# Fitting a helical minibinder to a lactoylglutathione lyase family protein

An exposed patch of nonpolar side chains poses a chemical problem: a binder must cover it closely without crowding it or depriving nearby polar groups of partners. Here the patch spans strands and loops of a lactoylglutathione lyase family protein from Actinomycetes.

Target sequence: MCLVISTARGPSPGCLDGGPHPAVPAAREQRMVLQRLEVGLVSTDGGLAEFYAKVLELELLPPLAAGPGVVHRAQGAGNTIKVMVPGNAPEIAEPVWPFFAATGLRYLTVHTSDLDGVITRATALGGRVKHGPISLSPSVRMAVLLDPDGNVLEVVAQTP

Starting binder, 64 residues long: MSDLEKLLEIFDEINENYYSNYEEIFEEFKKEVLENKDDEEKMKEFLEILEKPRDFYKNIYEDR

Computed backbone of the complex, before any changes:
């Protein structure tokens, strides 16, 4: 449909009546269905949220009560990583490797300007380098890390 | 086999056999390879770069 979204005063050429043209409805404000996405991890240790906050330079927010448990949040750059620590200790599951050998939420991918800094902070704070760092191309490097719980974190950086 | 031919075979190997998640990055790299196909030093440099992700994905698939 020829929609005139404007404060402009042009008539619509497709409207033919003898009186003033009916008002064309104002264009609706466009809204995204998705407003925010957060990632939730479950752990026996709230220190996992501190790991992500320090490694990725996010703000560690005050904990929130979650019934008999606690949720920790590391937030920044429009992202939130939540770590739920249940009141009753959950079973500890070893993540399956490689990431494609089991269905489910299997890894996080982080894009950063500072791959070497992420690796250095991660290994100092109980993470491990599983693979890399390697160049994928002349301009892109990546590494595969494990957080202290063994969750897979792909870290990708554009190089100059 | 020329370095260009080796590079194109490695791109095909990755694309056909491995779950890389980086198809757009490899397509951009392949474009850069083709744009520099007459530069023998660049072809050698590109081959050294590309062999590492090829070996990385190959090792993942061979790791049980």
């Amino acid at each position: 449909m020829c929609l005139v979204i404007s404060t402009a005063r042009g008539p619509s050429p497709g409207c033919l009546d003898g009186g003033p043209h009916p008002a064309v409805p104002a264009a609706r404000e466009q809204r995204m269905v998705l407003q925010r996405l957060e990632v939730g991890l479950v752990s026996t240790d709230g220190g996992l949220a501190e790991f992500y906050a320090k490694v990725l330079e996010l703000e560690l927010l005050p904990p929130l009560a979650a019934g008999p448990g606690v949720v920790h949040r590391a937030q920044g750059a429009g992202n939130t990583i939540k770590v739920m620590v249940p009141g009753n200790a959950p079973e500890i599951a070893e993540p399956v490797w490689p990431f494609f050998a089991a269905t489910g939420l299997r890894y996080l991918t982080v894009h950063t300007s500072d791959l070497d800094g992420v690796i250095t902070r991660a290994t100092a704070l109980g993470g491990r380098v599983k693979h890399g760092p390697i160049s994928l191309s002349p301009s892109v490097r990546m590494a595969v890390l494990l957080d202290p719980d063994g969750n897979v974190l792909e870290v990708v950086a554009q190089t100059p | 086999m020329s370095d260009l031919e080796k590079l194109l075979e490695i791109f095909d190997e990755i694309n056909e056999n491995y779950y890389s998640n980086y198809e757009e990055i490899f397509e951009e790299f392949k474009k850069e390879v083709l744009e520099n196909k007459d530069d023998e030093e660049k072809m050698k440099e590109f081959l050294e770069i590309l062999e590492k992700p090829r070996d990385f994905y190959k090792n993942i698939y061979e790791d049980r």

All structures and changes in binding are computed, not measured. Residues numbered up to 64 below belong to the binder, and higher numbers to the target.

Initially, binder helices 2 and 3 meet the target around I134, L136 and P138, and the end of helix 3 reaches the W97–F100 loop. From a binder loop, N21 and Y22 hydrogen-bond to target Y107 and E154, respectively. Each mutant is built on the running best, the most favorable design so far.

## Helices 2 and 3 against the target

The first mutant tests I25V, and the predicted result is a gain in binding over the starting design. On helix 2, isoleucine touches target L136 and V140, whereas valine, one carbon smaller, keeps only V140. A smaller side chain may let the helix settle more comfortably, though the contacts do not establish this. V25 is carried forward.

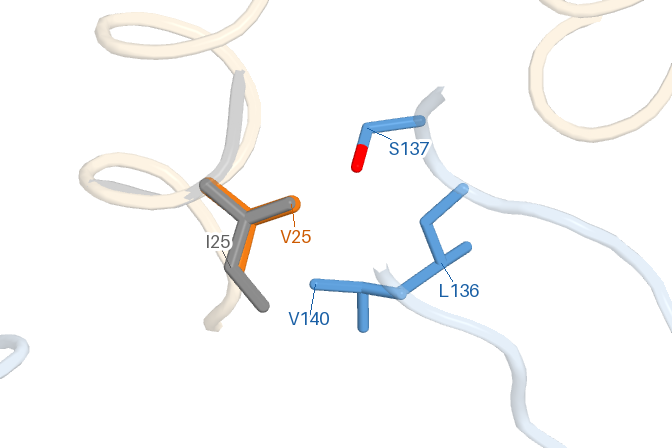
I25V beside target L136, S137 and V140, with the old side chain gray, the new one orange and target residues blue. The close-ups each come from a single predicted structure, whose polar contacts are dashed; the text goes by what most predictions agree on, which may be fewer bonds.

Next comes the binder carrying E32M and Y61F, which is predicted to underperform the running best. Methionine rests on target P138, which glutamate only grazes, and the ring at 61 stays on target F100. Elsewhere, binder Y19 loses F100 and I60 loses P98. These losses may matter, but neither replacement can be singled out, and both are dropped.

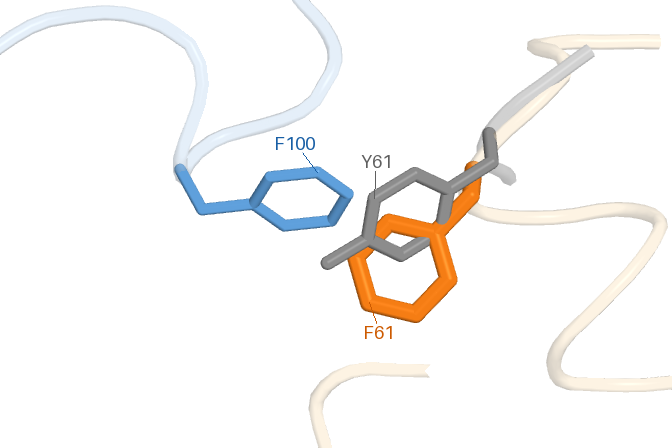
Y61F beside target F100.

Carrying Y61N, the binder is predicted to bind better than the running best. Tyrosine, near the end of helix 3, lies against target F100, while the small, polar asparagine hardly reaches it. Reduced contact does not itself explain the gain. N61 is kept.

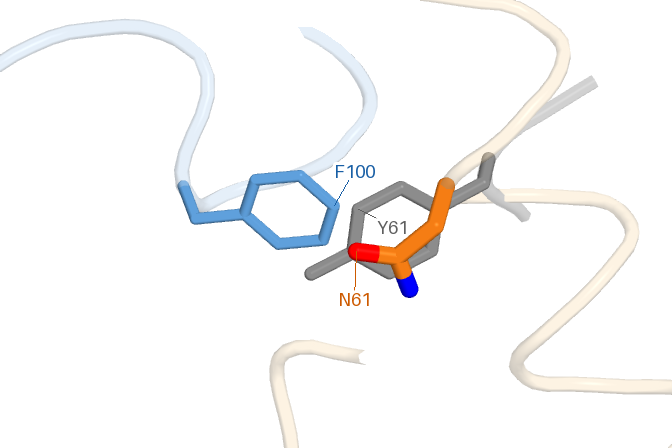
Y61N beside target F100.

Next to the running best, the mutant with P53A and F56M binds better in the prediction. Alanine retains proline's contact with target L136, and methionine adds M142 to phenylalanine's partners, H131 and I134. Binder E32, Y57 and I60 also gain contacts with P138, L136 and H131, respectively. Alanine suits a helix better than proline and methionine is flexible, so either could help seat helix 3. Both are carried forward.

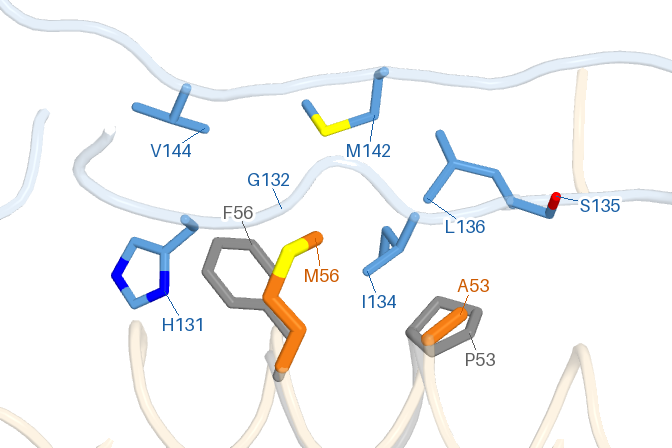
P53A and F56M among target H131, I134, L136 and M142.

## The binder loop and the middle of helix 3

For Y18P with M56F, the prediction is weaker binding than the running best. Neither residue at loop position 18 holds a steady target contact. Phenylalanine keeps methionine's partners and adds target G132, and binder Y19 gains a hydrogen bond to E154. However, the N21 bond to Y107 disappears, along with the E32 and Y57 contacts. The rigid ring may shift the binder's seating. Neither replacement stays.

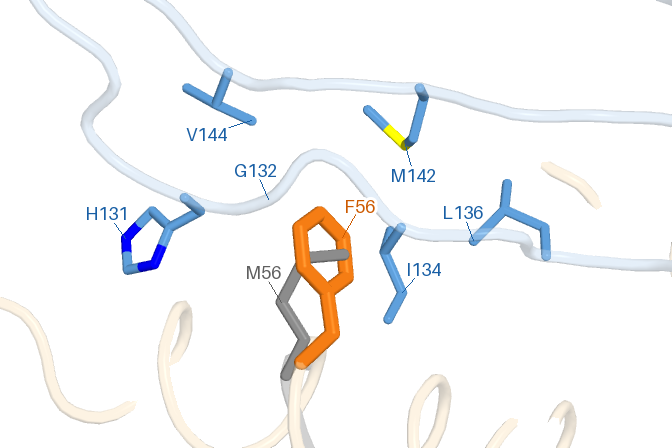
M56F among target H131, G132, I134 and M142.

Pairing Y18P with Y22L gives a computed loss in binding relative to the running best. Position 18 again has no lasting partner. Y22 lies against target L136, M142 and V156 and hydrogen-bonds to E154, whereas leucine only touches E154 and cannot donate a side-chain hydrogen bond to it. That plausibly explains the loss, and the pair is discarded.

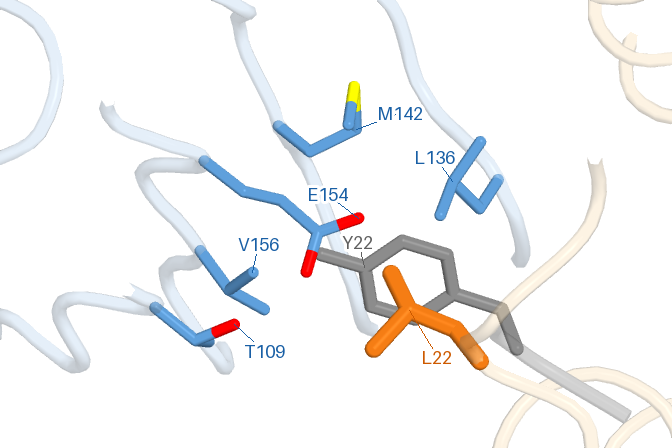
Y22L among target L136, M142, E154 and V156.

The binder with A53K is predicted to fall far short of the running best. Lysine keeps alanine's contact with target L136 and even hydrogen-bonds to its backbone, but binder F26 and Y57 both lose L136. A long, charged side chain seems to disrupt packing worth more than the new bond. A53 stays.

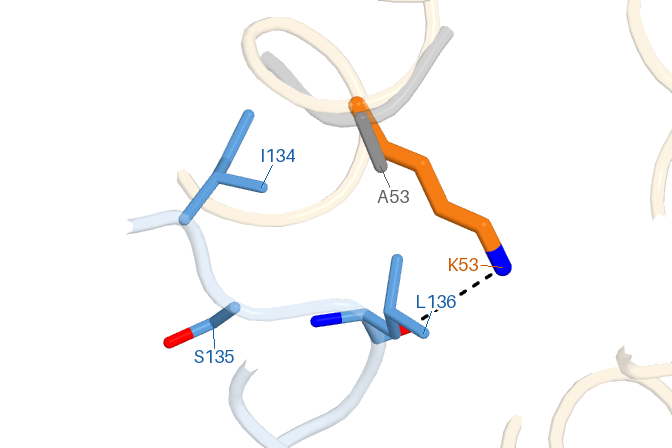
A53K beside target I134, S135 and L136.

Carrying Y18P alone, the binder is expected to bind much like the running best. Proline brushes target F100, where tyrosine has no steady contact, and gains by binder Y19 and D63 accompany losses by E32, Y57 and I60. Y18P is not kept, but its neutrality points to M56F and Y22L as the costly replacements in the earlier pairs.

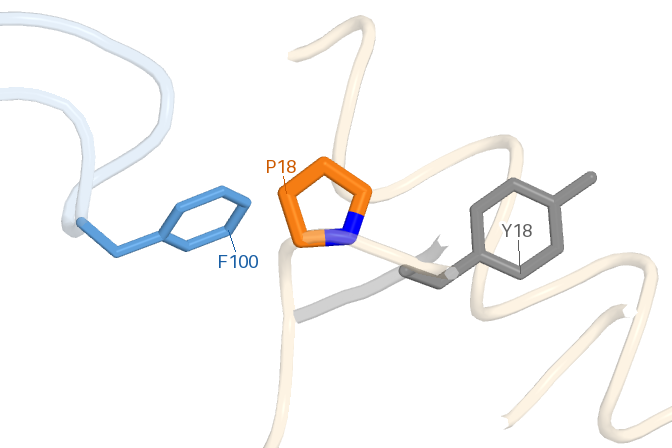
Y18P near target F100.

Compared with the running best, the mutant with N21I and K52N has worse predicted binding. Isoleucine touches target F99, Y107 and E154 but forfeits asparagine's hydrogen bond to Y107. N52 settles on I134, which lysine scarcely reaches; binder D63 gains a salt bridge to K130, and E32 loses P138. The missing hydrogen bond is a possible cause, though not isolated. Both replacements are dropped.

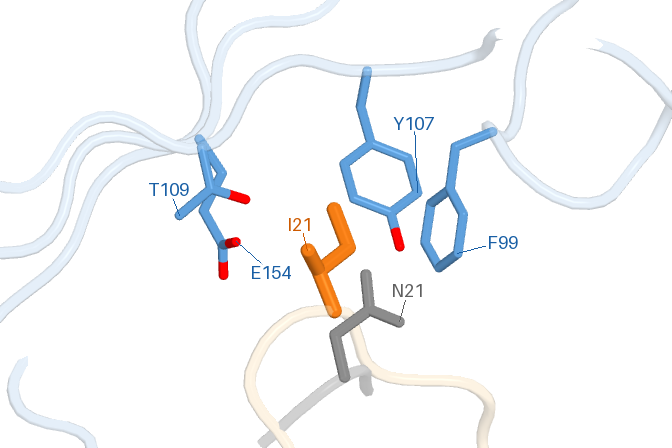
N21I among target F99, Y107 and E154.

For K52E, predicted binding is essentially unchanged from the running best. Glutamate makes fuller contact with target I134 than lysine does, and other contacts hold. Tolerance of a charge reversal suggests that charge matters little here, casting more suspicion on N21I in the previous mutant. K52 remains.

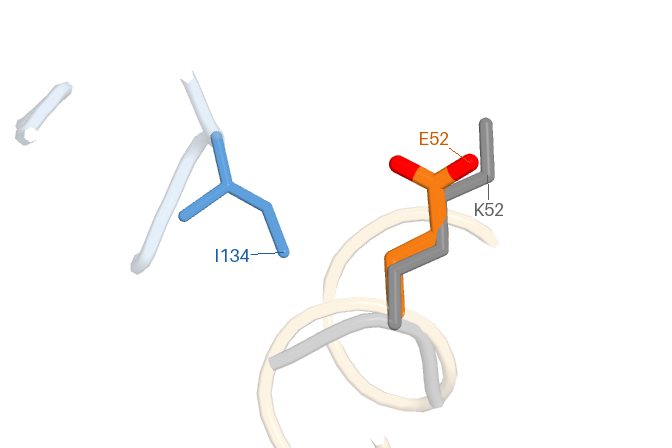
K52E beside target I134.

Testing A53L yields a predicted loss in binding against the running best. Leucine reaches target I134 as well as L136, but along helix 3, M56 loses M142, Y57 loses L136 and N61 loses F100. Since both lysine and leucine fare poorly, bulk is the likely shared problem. Alanine is retained.

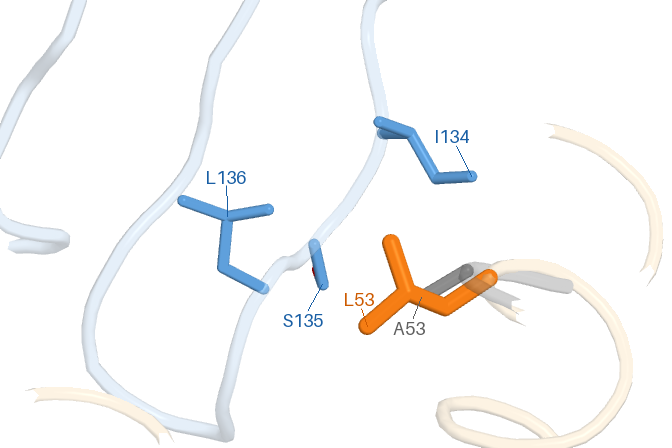
A53L beside target I134, S135 and L136.

## Around the target loops at F100 and P138

Now the binder carries N61F and roughly matches the running best in modelled binding. In the running best, N61 now rests on target F100; phenylalanine only skims it, while binder Y22 loses M142 and E32 loses P138. The earlier Y61N gain therefore need not reflect a general penalty on rings here. N61 stays.

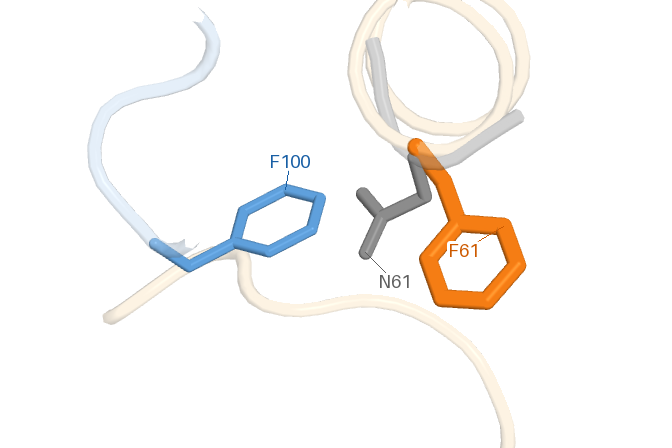
N61F beside target F100.

With N21L and F46Q, the binder is predicted to bind worse than the running best. Leucine touches target F99 and Y107 without asparagine's hydrogen bond, and glutamine on helix 3 gives up phenylalanine's contact with P138, which binder E32 also loses. Either replacement could be responsible, and neither is kept.

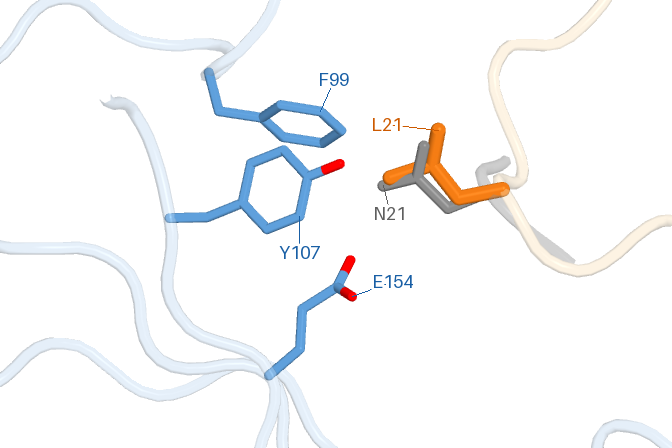
N21L among target F99, Y107 and E154.

Beside the running best, the E32L mutant is expected to bind about equally well. Glutamate and leucine both lie against target P138, so a more hydrophobic side chain apparently adds little here. E32 remains.

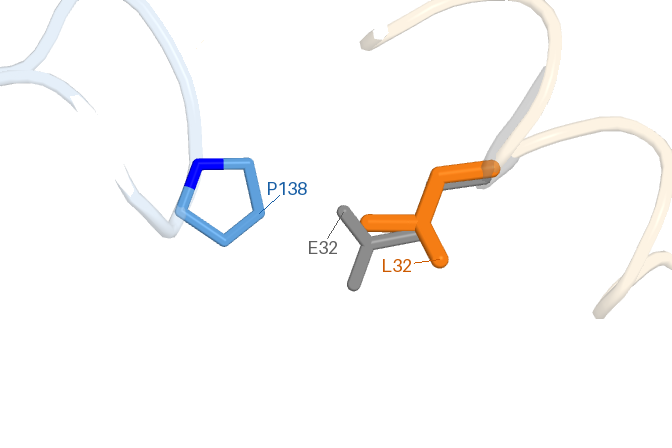
E32L beside target P138.

For I60R, the computed verdict is weakened binding relative to the running best. Arginine keeps isoleucine's partners, target W97 and H131, and adds F99 and F100, while binder N61 loses F100. Partly burying a charge among these rings may cost more than the extra contact returns. I60 stays.

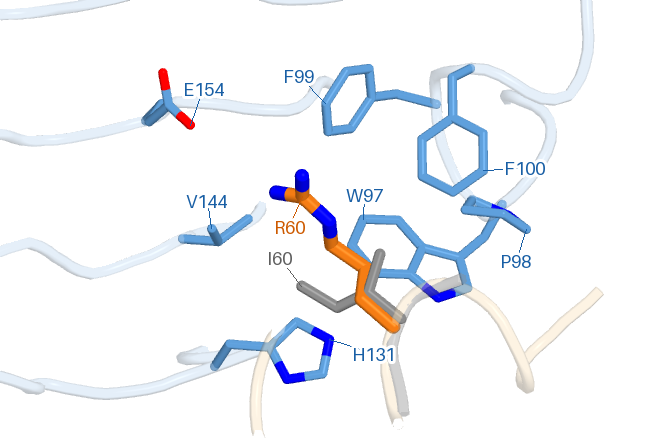
I60R among target W97, F99, F100 and H131.

When F29V is examined, the result is a large predicted loss in binding against the running best. From helix 2, phenylalanine spans target L136, S137 and P138; valine reaches only S137. Binder E32 also loses P138, and a new V25 contact with L136 evidently cannot substitute for the broad ring. F29 is retained.

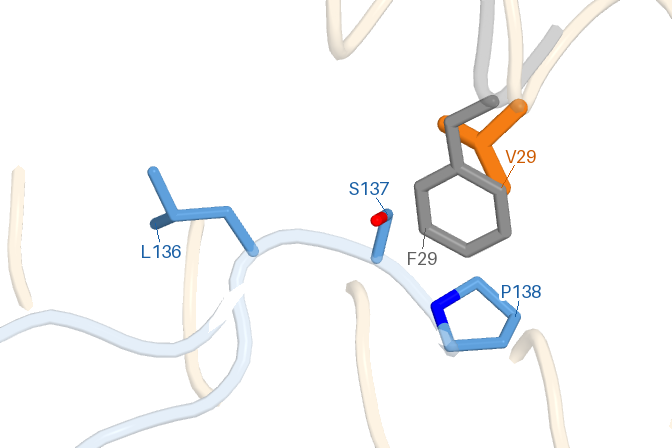
F29V beside target L136, S137 and P138.

The binder bearing I60S underperforms the running best in predicted binding. Serine keeps target H131 but loses W97, and binder E32 loses P138. Together with the arginine result, this suggests a preference for a medium-sized nonpolar side chain, and isoleucine stays.

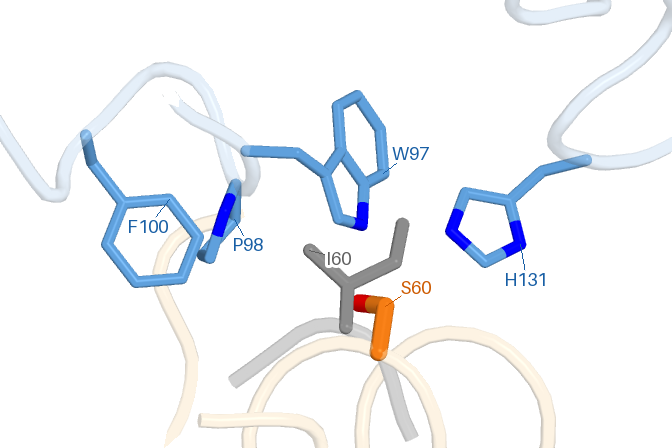
I60S near target W97, P98, F100 and H131.

## Aromatic side chains facing E154 and P138

Carrying Y22H, the binder is modelled to bind about as well as the running best. Histidine loses target M142 and V156 but preserves the L136 contact and the hydrogen bond to E154. Leucine keeps neither, so these may be the features that count. Y22 remains.

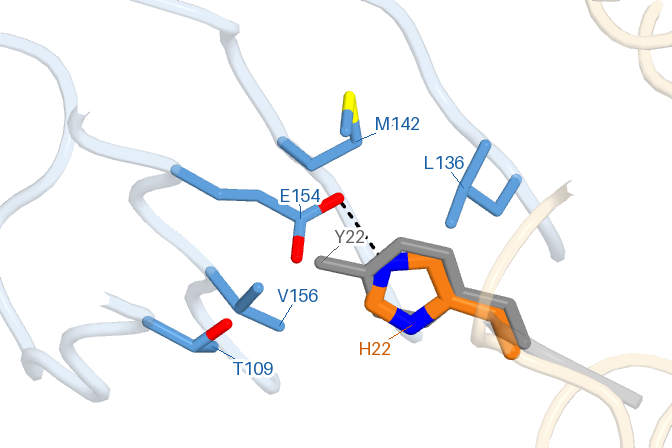
Y22H among target L136, M142, E154 and V156.

Next to the running best, the mutant with N15S and F46Y is predicted to bind about equally well. Position 15, on helix 1, has no steady target contact with either side chain. Tyrosine covers target P138 as phenylalanine does, suggesting room for the hydroxyl, although binder Y57 loses L136. Neither replacement is adopted.

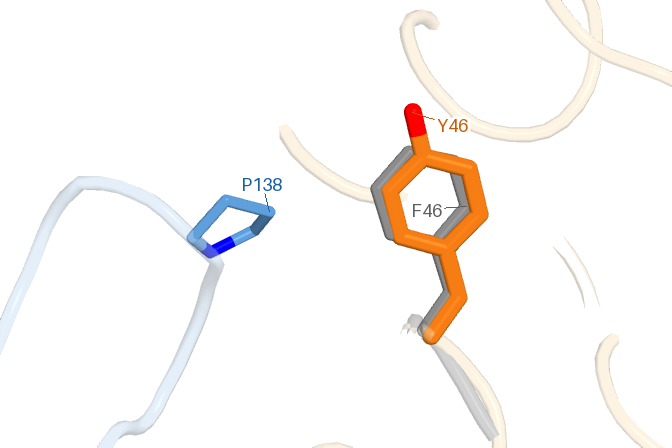
F46Y beside target P138.

## The whole interface

The overall best design carries I25V, P53A, F56M and Y61N. It is predicted to bind far better than the start, with a confidently modelled interface.

Final sequence: MSDLEKLLEIFDEINENYYSNYEEVFEEFKKEVLENKDDEEKMKEFLEILEKARDMYKNINEDR

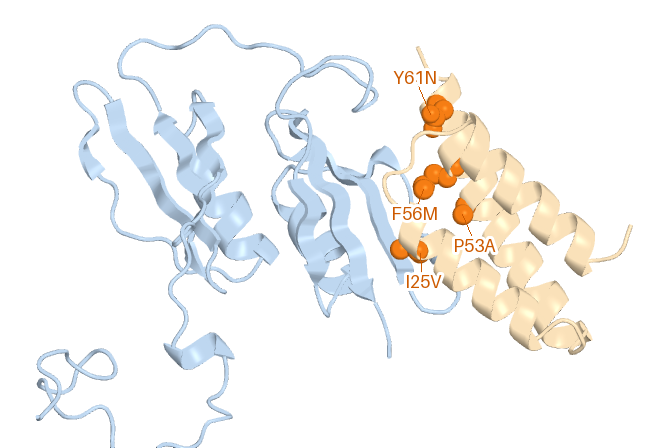
The final complex, with the target pale blue, the binder pale orange and side chains that differ from the start as orange spheres.

The predictions favor close nonpolar cover over target I134 to P138. That means a broad ring at binder position 29, accompanied in the model by F26, I49, Y57 and an aromatic residue at 46. They prefer compact valine at 25, small alanine at 53, flexible methionine at 56, and isoleucine at 60 against target W97 and H131.

In the binder loop, they favor a ring at 22 that can hydrogen-bond to target E154 and, less certainly, asparagine at 21 to partner Y107. Positions 18, 32, 52 and 61 allow some variation, though asparagine does better than tyrosine at 61. The predictions argue against bulk at 53, shrinking 29, phenylalanine at 56, arginine or serine at 60, and aliphatic replacements for the loop's hydrogen-bonding side chains.